# Mutating a nanobody against a SnoaL-like protein

The target is a SnoaL-like protein from Paludibacterium.

Target sequence: MNHANLVTEALQTVLSGATEPGLVERYFAPSYTQLVDGKQLDYTSFVRHLATLHQRVESLDLRIDQLIAQDDKVVSVHYVTVKKSDATQTFYKVIAVFTIQAGRIVRCEELTRLEQGDNVDRDLGSC

Starting nanobody, numbered sequentially along the chain: DVQLQASGGGSVQAGGSLRLSCVASQNITSFLVVGWYRQVPGSQRERVALIHKEDIYYAGSVEGRFTISRDNAKNSIYLQMNNLKPEDSAVYYCRAVKNRIYWGQGTQVTVSS

Co-folded model of the target and the binder:
Amino acid sequence: MNHANLVTEALQTVLSGATEPGLVERYFAPSYTQLVDGKQLDYTSFVRHLATLHQRVESLDLRIDQLIAQDDKVVSVHYVTVKKSDATQTFYKVIAVFTIQAGRIVRCEELTRLEQGDNVDRDLGSC
Amino acid sequence: DVQLQASGGGSVQAGGSLRLSCVASQNITSFLVVGWYRQVPGSQRERVALIHKEDIYYAGSVEGRFTISRDNAKNSIYLQMNNLKPEDSAVYYCRAVKNRIYWGQGTQVTVSS
């Protein structure tokens, strides 16, 4: 699987709420680290974040706009729309750099910008 | 835009069976993940079953009783529900994932004791 397709499937899988451990391990290595706006998560914290995210929101919509792959890197520009249980919607633009080793994602560094909604919801748009 | 049409809900006695269907407006092989969720009033939607590529996952509460399948020729996703229990009563939703997430409308399943 080429690296751009790997990242596409990874984003679709985890943001869809399909977070069974076997599915997450298919795309993300146990050594995975994530840097979001200067804050770092390890694999365990990332998996916990995914579980918490899907409990806090009614629905998530993902739109991938661009993917650029070279060597072990993939850069994505994607959008996340979050609908909370009180029917409010927030809209995020995400630019992320993924590093791939041995067919799995080992690192992601991203900047997430709230395009519409309250800033207190910023972590809802992170991968 | 993709549309999902869910059907097959109804009322049934405990121990009975129902088959839910969900028809997509475009080729379902283009979706990475397809599945069924359910929701009782006052609770969050819970995942019942999903298909990711060739892999199938079930919630523990339905494993062995429910079977998810798809028919690519009919652009359809199915949930065969056997040995139904009152706690299976819920609104059932189909869902499909591609570069966006799509939901069908709900279909009510009611299981009486």

Every structure and every effect on binding described here is a computed prediction, not a measurement.

## Methionine in place of Tyr57, tyrosine in place of Lys98

The mutant with methionine in place of Tyr57 and tyrosine in place of Lys98 has improved predicted binding. In the binder's CDR2 loop, Met57 lies against target Glu20 and Leu23, as the tyrosine did. In CDR3, position 98 keeps its hydrogen bond to target Gln12, made through the binder's backbone. These unchanged contacts do not explain the gain, and neither mutation can be credited alone. Both carry forward into the parent, the best design so far, on which each new mutant is built.

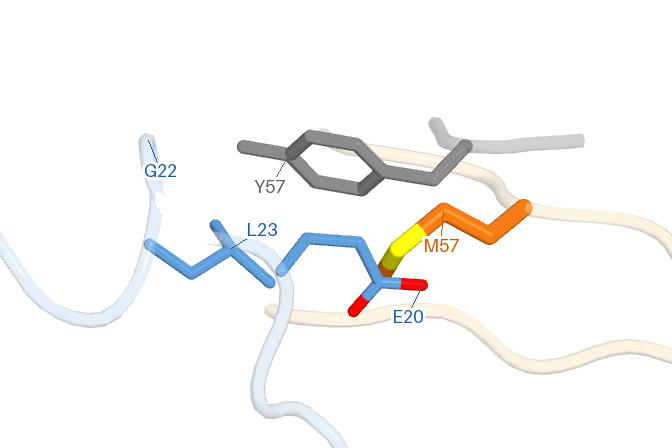
Methionine in place of Tyr57 near target Glu20, Gly22 and Leu23, with the old side chain gray, the new one orange and target residues blue. Only one of the repeated predictions is pictured each time, with dashes for its possible hydrogen bonds; only those that persist from model to model count as bonds in the text.

## Methionine in place of Leu32, proline in place of Val33

With methionine in place of Leu32 and proline in place of Val33, the predicted effect on binding is strongly unfavorable. In the parent's CDR1, Leu32 rests on target Glu9 and Gln12, while Val33 grazes target Ser16. The mutant cannot be placed reliably on the target. Proline may distort the loop, but its effect cannot be separated from methionine's.

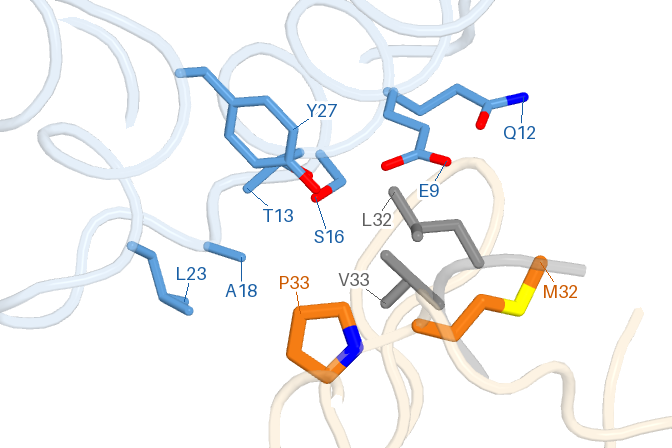
Methionine and proline in place of Leu32 and Val33, near target Glu9, Gln12, Thr13 and Ser16.

## Glutamate in place of Lys53

If the binder takes on glutamate in place of Lys53, its engagement is predicted to be severely impaired. Lys53, in CDR2, forms a salt bridge with target Glu9, and the mutant has no dependable pose. Reversing the charge probably turns that attraction into repulsion.

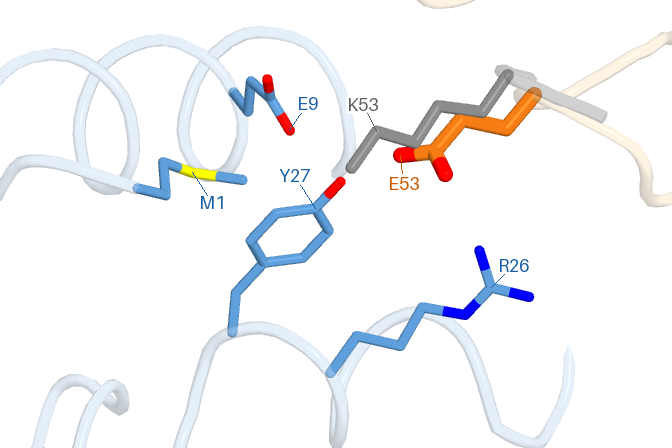
Glutamate in place of Lys53, near target Glu9, Arg26 and Tyr27.

## Lysine in place of Arg100

Swapping in lysine in place of Arg100 is expected to leave a much weaker binder. Arg100, in CDR3, makes a salt bridge with target Asp61 and lies against target Arg63 despite their like charges. Lysine keeps the charge, yet no convincing complex emerges. This suggests that the reach or flat shape of arginine's guanidinium group matters too.

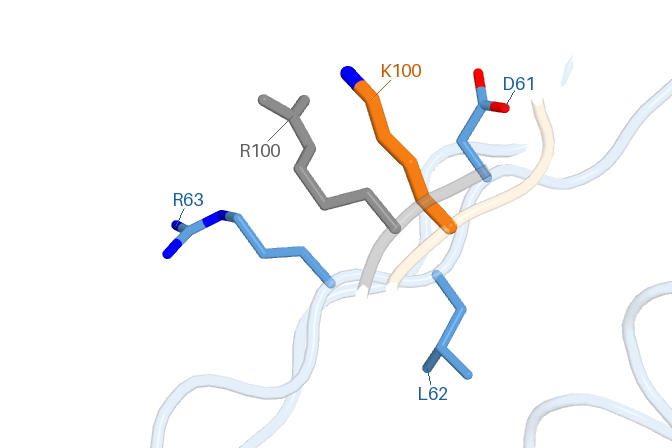
Lysine in place of Arg100, near target Asp61, Leu62 and Arg63.

## Proline in place of Lys53

With proline in place of Lys53, modelled binding is far worse than the parent's. The salt bridge to target Glu9 disappears, and proline finds no lasting contact. Target Arg26 trades its salt bridge with binder Asp55 for one with binder Glu54, while binder Met57 reaches target Ala18. Both replacements of Lys53 remove a positive charge beside Glu9, a plausible shared cause.

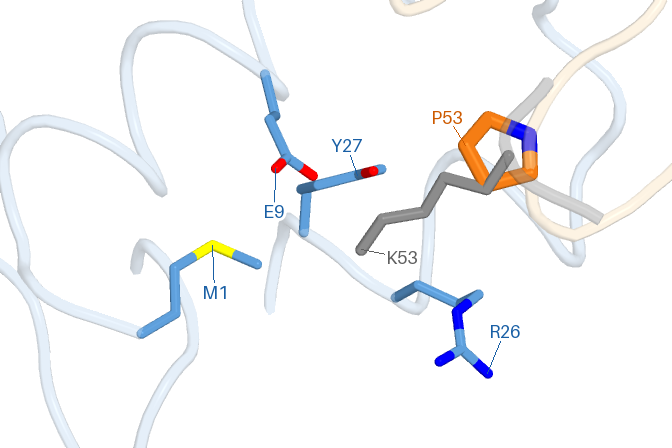
Proline in place of Lys53, near target Glu9, Arg26 and Tyr27.

## Valine in place of Leu32

The mutant with valine in place of Leu32 is a weaker predicted binder than the parent. The shorter side chain still meets target Gln12 but no longer reaches Glu9. Binder Leu50 gains contact with target Ala18, and binder Ile101 with target Leu60 and Asp61, apparently without making up the loss. In this pose, leucine's length seems useful.

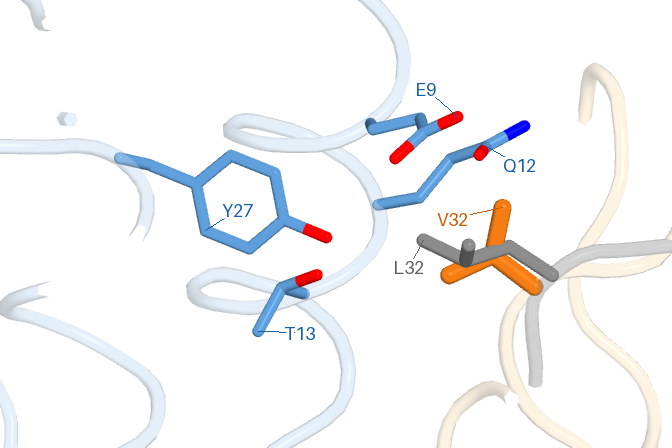
Valine in place of Leu32, near target Glu9, Gln12 and Thr13.

## Isoleucine in place of Leu50, arginine in place of Asn99

With isoleucine in place of Leu50 and arginine in place of Asn99, computed binding is greatly impaired. In the parent, Leu50 of CDR2 only brushes target Ala18, and Asn99 of CDR3 sits lightly by target Gln12 and Leu62 to Ile64. The mutant's placement is uncertain, which such faint contacts do not readily explain. A bulky positive group near target Arg63 is one possible cause.

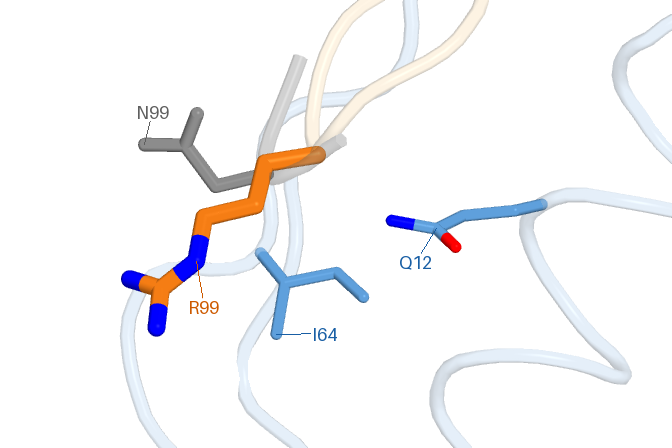
Arginine in place of Asn99, near target Gln12 and Ile64.

## Serine in place of Leu32 and Arg100, glycine in place of Asp55 and Asn99

Putting serine in place of Leu32 and Arg100, and glycine in place of Asp55 and Asn99, has a very unfavorable predicted effect. No trustworthy pose remains. The mutations remove the side chains that form salt bridges to target Arg26 (from Asp55) and Asp61 (from Arg100), along with leucine's packing surface. The glycines may also loosen the loops.

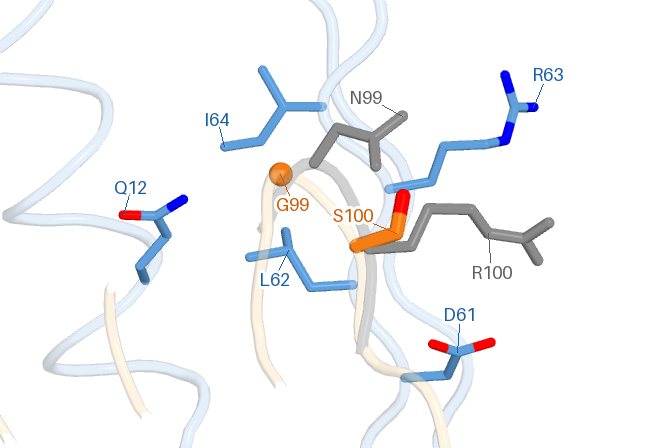
Serine in place of Arg100 and glycine in place of Asn99, laid onto the parent's pose near target Gln12, Asp61 and Arg63.

## Phenylalanine in place of Leu50

If the binder takes on phenylalanine in place of Leu50, its engagement is predicted to be greatly enhanced. Where leucine hardly reached target Ala18, the ring packs against Ala18, Glu20 and Leu23. The backbone of binder Ile101 also gains a hydrogen bond to target Asp61. The larger nonpolar side chain probably fills a gap left open in this pose. This mutant becomes the parent.

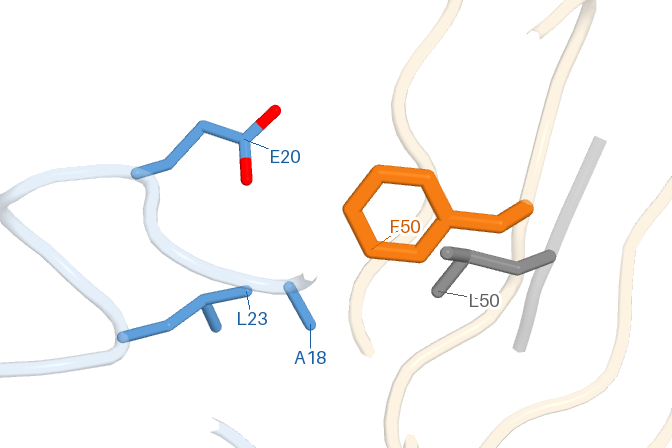
Phenylalanine in place of Leu50, near target Ala18, Glu20 and Leu23.

## Valine, leucine, lysine and methionine in place of Arg95, Val97, Arg100 and Ile101

Swapping in valine in place of Arg95, leucine in place of Val97, lysine in place of Arg100 and methionine in place of Ile101 is expected to leave a far weaker binder. The pose shifts. Val95 cannot make arginine's hydrogen bond to the backbone of target Ser16, and Lys100 touches target Asp61 without a salt bridge. Leu97 still meets target Gln12 and Ser16, while Met101 moves to target Ala18. Binder His52 switches its hydrogen bond from target Thr13 to Tyr27. Losing the arginines' polar contacts is a likely cost, though no mutation is isolated here.

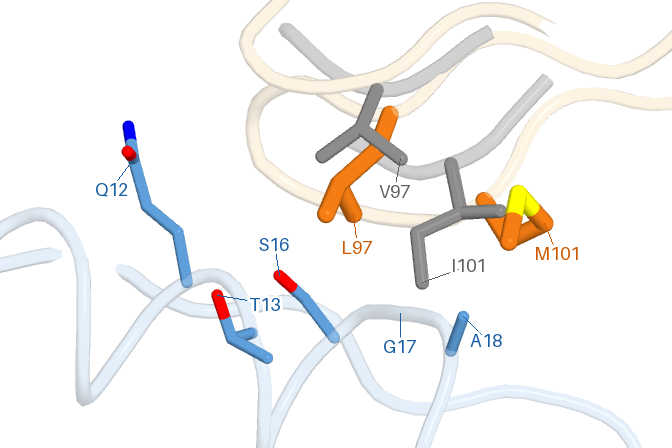
Methionine in place of Ile101 and leucine in place of Val97 near target Gln12, Ser16 and Ala18, with the parent laid onto the new pose.

## Valine in place of Ile101

With valine in place of Ile101, modelled binding is much worse than the parent's. The backbone hydrogen bond to target Asp61 survives, but packing against target Ser16 is lost. Valine is one carbon smaller and seems too short to reach that serine while the binder sits this way.

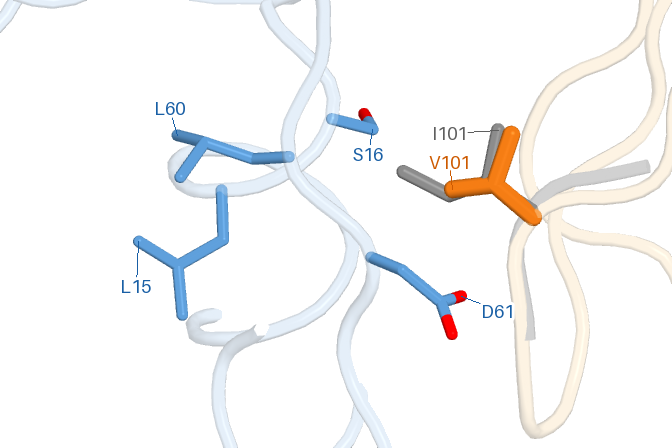
Valine in place of Ile101, near target Ser16, Leu60 and Asp61.

## Valine in place of Phe50, histidine in place of Arg100

The mutant with valine in place of Phe50 and histidine in place of Arg100 is a far weaker predicted binder. It settles into no clear pose. Valine is probably too small to cover target Ala18, Glu20 and Leu23, and histidine, shorter than arginine and mostly neutral, is a poorer partner for target Asp61. Either or both could be responsible.

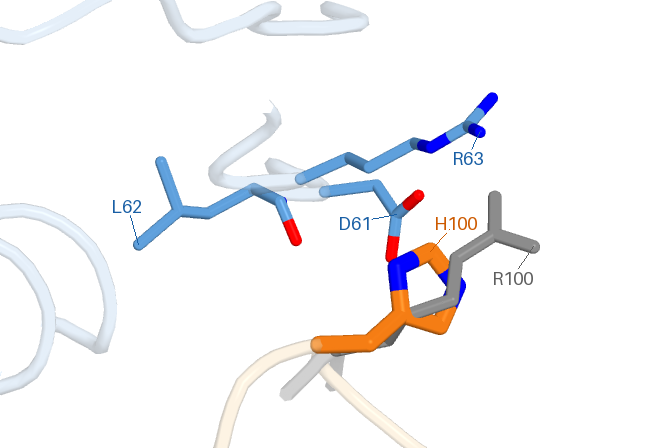
Histidine in place of Arg100, near target Asp61, Leu62 and Arg63.

## Leucine in place of His52, threonine in place of Val97

With leucine in place of His52 and threonine in place of Val97, computed binding is severely impaired, and the complex is poorly defined. In the parent, His52 hydrogen-bonds to target Thr13 and nestles among Thr13, Leu23 and Tyr27, while Val97 lies against target Gln12 and Ser16. Leucine's side chain cannot form hydrogen bonds, and threonine puts a hydroxyl where a methyl was, so each may mismatch its surroundings.

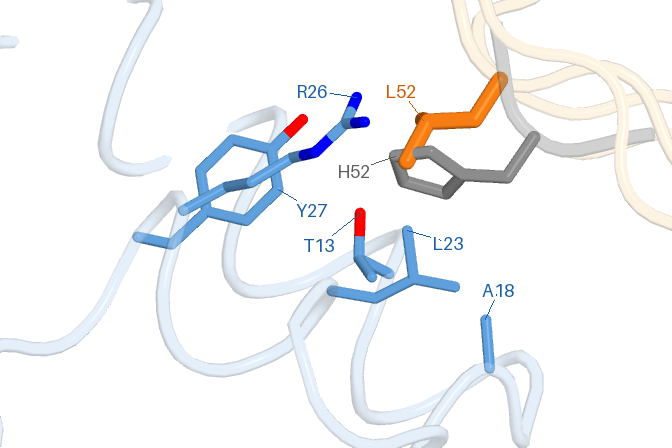
Leucine in place of His52, near target Thr13, Leu23 and Tyr27.

## Asparagine in place of Leu32, leucine in place of Phe50, arginine in place of Met57 and Tyr98

For asparagine in place of Leu32, leucine in place of Phe50, and arginine in place of both Met57 and Tyr98, the predicted effect is strongly unfavorable. Asn32 gives up some packing for hydrogen bonds to target Thr13 and the Glu9 backbone. Leu50 reaches only target Ala18, and Arg57 merely skims target Glu20, Gly22 and Leu23. Arg98 keeps the backbone bond to target Gln12. The new polar contacts apparently do not offset the thinner packing around target Leu23.

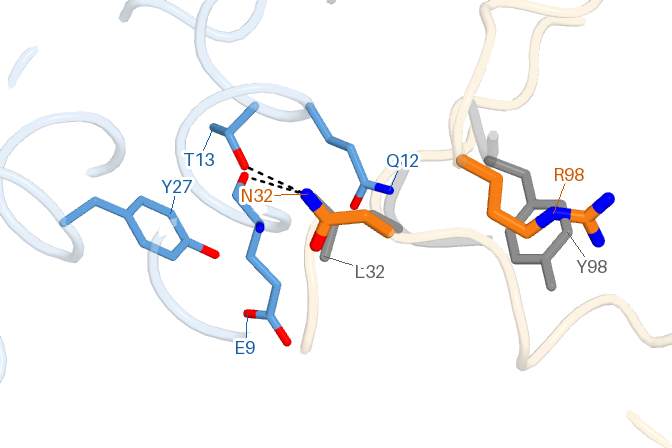
Asparagine in place of Leu32 and arginine in place of Tyr98, near target Glu9, Gln12 and Thr13.

## Glutamate in place of Met57, methionine in place of Ile101

If the binder takes on glutamate in place of Met57 and methionine in place of Ile101, its engagement is predicted to be greatly impaired. Glu57 loses contact with target Glu20 and Leu23, perhaps repelled by the former. Met101 still meets target Ser16 but lacks the backbone bond to Asp61. As the pose shifts, binder Tyr37 gains hydrogen bonds to target Thr19 and Glu20, but binder Phe50 comes away from target Ala18 and Glu20.

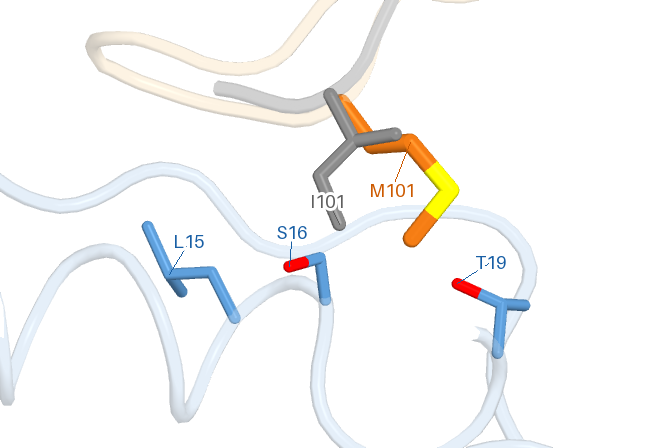
Methionine in place of Ile101 near target Leu15, Ser16 and Thr19, with the parent laid onto the new pose.

## Proline in place of Leu32, leucine in place of Val34 and Phe50, valine in place of Ile101

Swapping in proline in place of Leu32, leucine in place of both Val34 and Phe50, and valine in place of Ile101 is expected to leave a stronger binder. All four mutations carry forward into the new parent.

The binder sits differently on the target. Pro32 rests on target Thr13, and its unchanged neighbor Val33 now packs against target Thr13, Ala18 and Leu23. Leu50 meets target Glu20 and Leu23, and Val101 meets target Gly17. Position 34 has no persistent target contact before or after. Binder Arg47 loses its hydrogen bond to target Gly17 and its salt bridge to Glu20, and binder His52 its bond to target Thr13.

On its own, Val101 was far worse than isoleucine in the predictions, as was Leu50 compared with phenylalanine. A reshaped CDR1 may reseat the binder so that smaller side chains suffice, but the gain belongs to the combination.

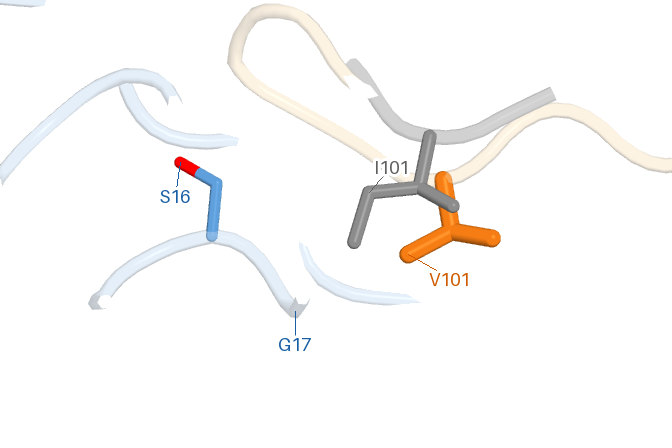
Valine in place of Ile101 near target Ser16 and Gly17, with the previous parent laid onto the new pose.

## Proline in place of Asp55

With proline in place of Asp55, modelled binding is far worse than the parent's. Asp55, in CDR2, lies against target Arg26 and forms a salt bridge with it, whereas the mutant finds no reliable position. Proline removes the charge and constrains the backbone, and both changes may count.

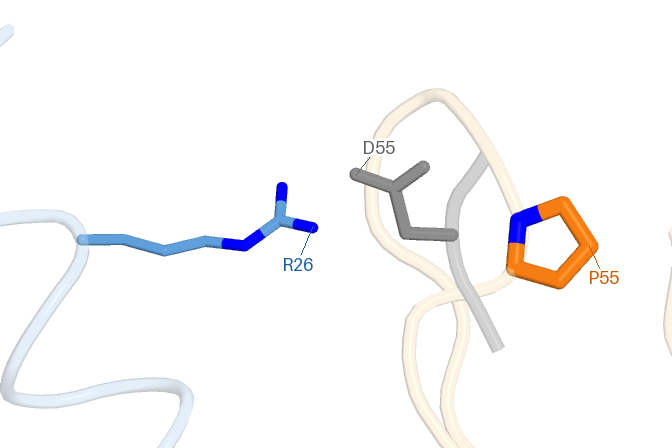
Proline in place of Asp55, near target Arg26.

## Isoleucine, leucine, asparagine and arginine in place of Val33, Met57, Arg95 and Asn99

The mutant with isoleucine in place of Val33, leucine in place of Met57, asparagine in place of Arg95 and arginine in place of Asn99 is a much weaker predicted binder, with no credible pose. In the parent, Arg95 bonds to the backbone of target Gly17 and forms a salt bridge with Glu20, which neutral asparagine cannot replace. The backbone of Asn99 hydrogen-bonds to target Gln12, Ser16 and Leu62. Val33 and Met57 both touch target Leu23, where new shapes may fit poorly. The cause cannot be narrowed to one mutation.

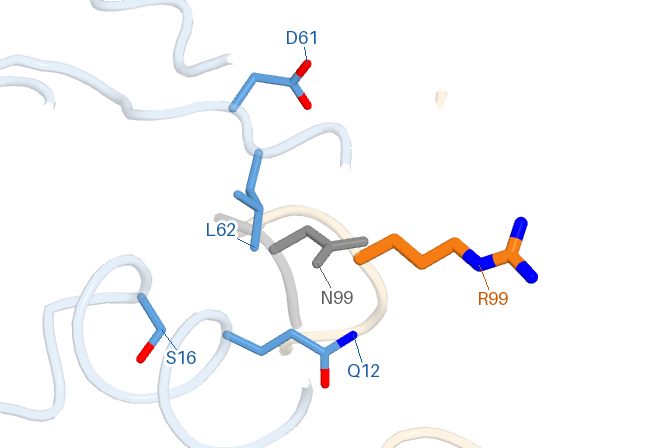
Arginine in place of Asn99, near target Gln12, Ser16, Asp61 and Leu62.

## Methionine in place of Val33, serine in place of Asp55

With methionine in place of Val33 and serine in place of Asp55, computed binding is heavily impaired, and the binder's position is again uncertain. Methionine may be too long for valine's niche among target Thr13, Ala18 and Leu23. Serine, like the glycine and proline tried at binder position 55, cannot form a salt bridge with target Arg26.

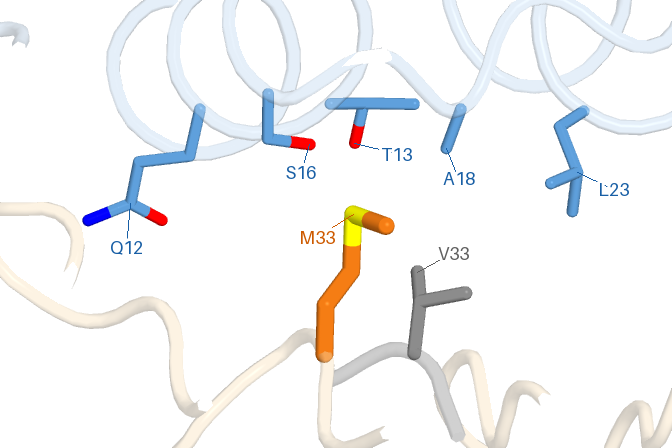
Methionine in place of Val33, near target Thr13, Ala18 and Leu23.

## The resulting design and what the target wants

The best design overall differs from the start by Pro32, Leu34, Met57, Tyr98 and Val101, and its predicted binding is far better.

Final sequence: DVQLQASGGGSVQAGGSLRLSCVASQNITSFPVLGWYRQVPGSQRERVALIHKEDIMYAGSVEGRFTISRDNAKNSIYLQMNNLKPEDSAVYYCRAVYNRVYWGQGTQVTVSS

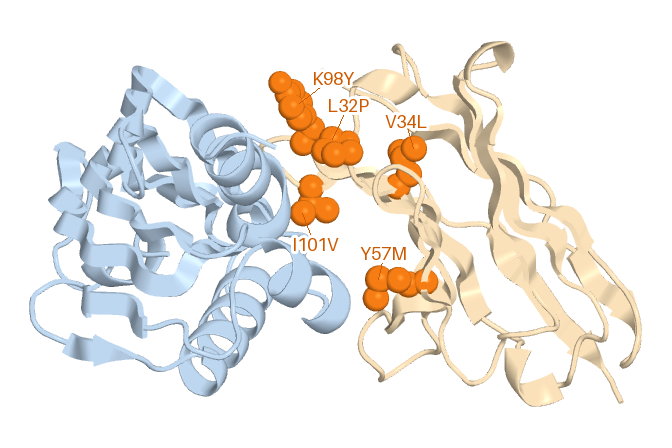
The whole final complex, with the target pale blue, the binder pale orange and side chains that differ from the start as orange spheres.

The predictions favor a binder that matches the target's charges: Lys53 facing target Glu9, Asp55 facing target Arg26, and Arg100 facing target Asp61. Single mutations support each pairing, and at position 100 even lysine falls short. Binder Arg95 pairs with target Glu20 in the final pose, though it was changed only in combinations.

They also favor close nonpolar packing over target Thr13, Ala18 and Leu23, supplied by binder Pro32, Val33, Leu50, Met57 and Val97. Beside this patch, binder His52 offers a ring that both packs and hydrogen-bonds, finally to target Arg26 and Tyr27, while the backbone of binder Asn99 ties CDR3 to target Gln12, Ser16 and Leu62. The preferred size depends on the pose: Leu32, Phe50 and Ile101 suit the earlier one, while proline, leucine and valine at those positions work together with Leu34 in the later one.

The changes to avoid, by these predictions, are removing or reversing the paired charges, putting proline at binder position 53 or 55, and shortening a packed side chain in isolation. Charged residues at binder position 57 also look unpromising, although that evidence comes only from combined mutations.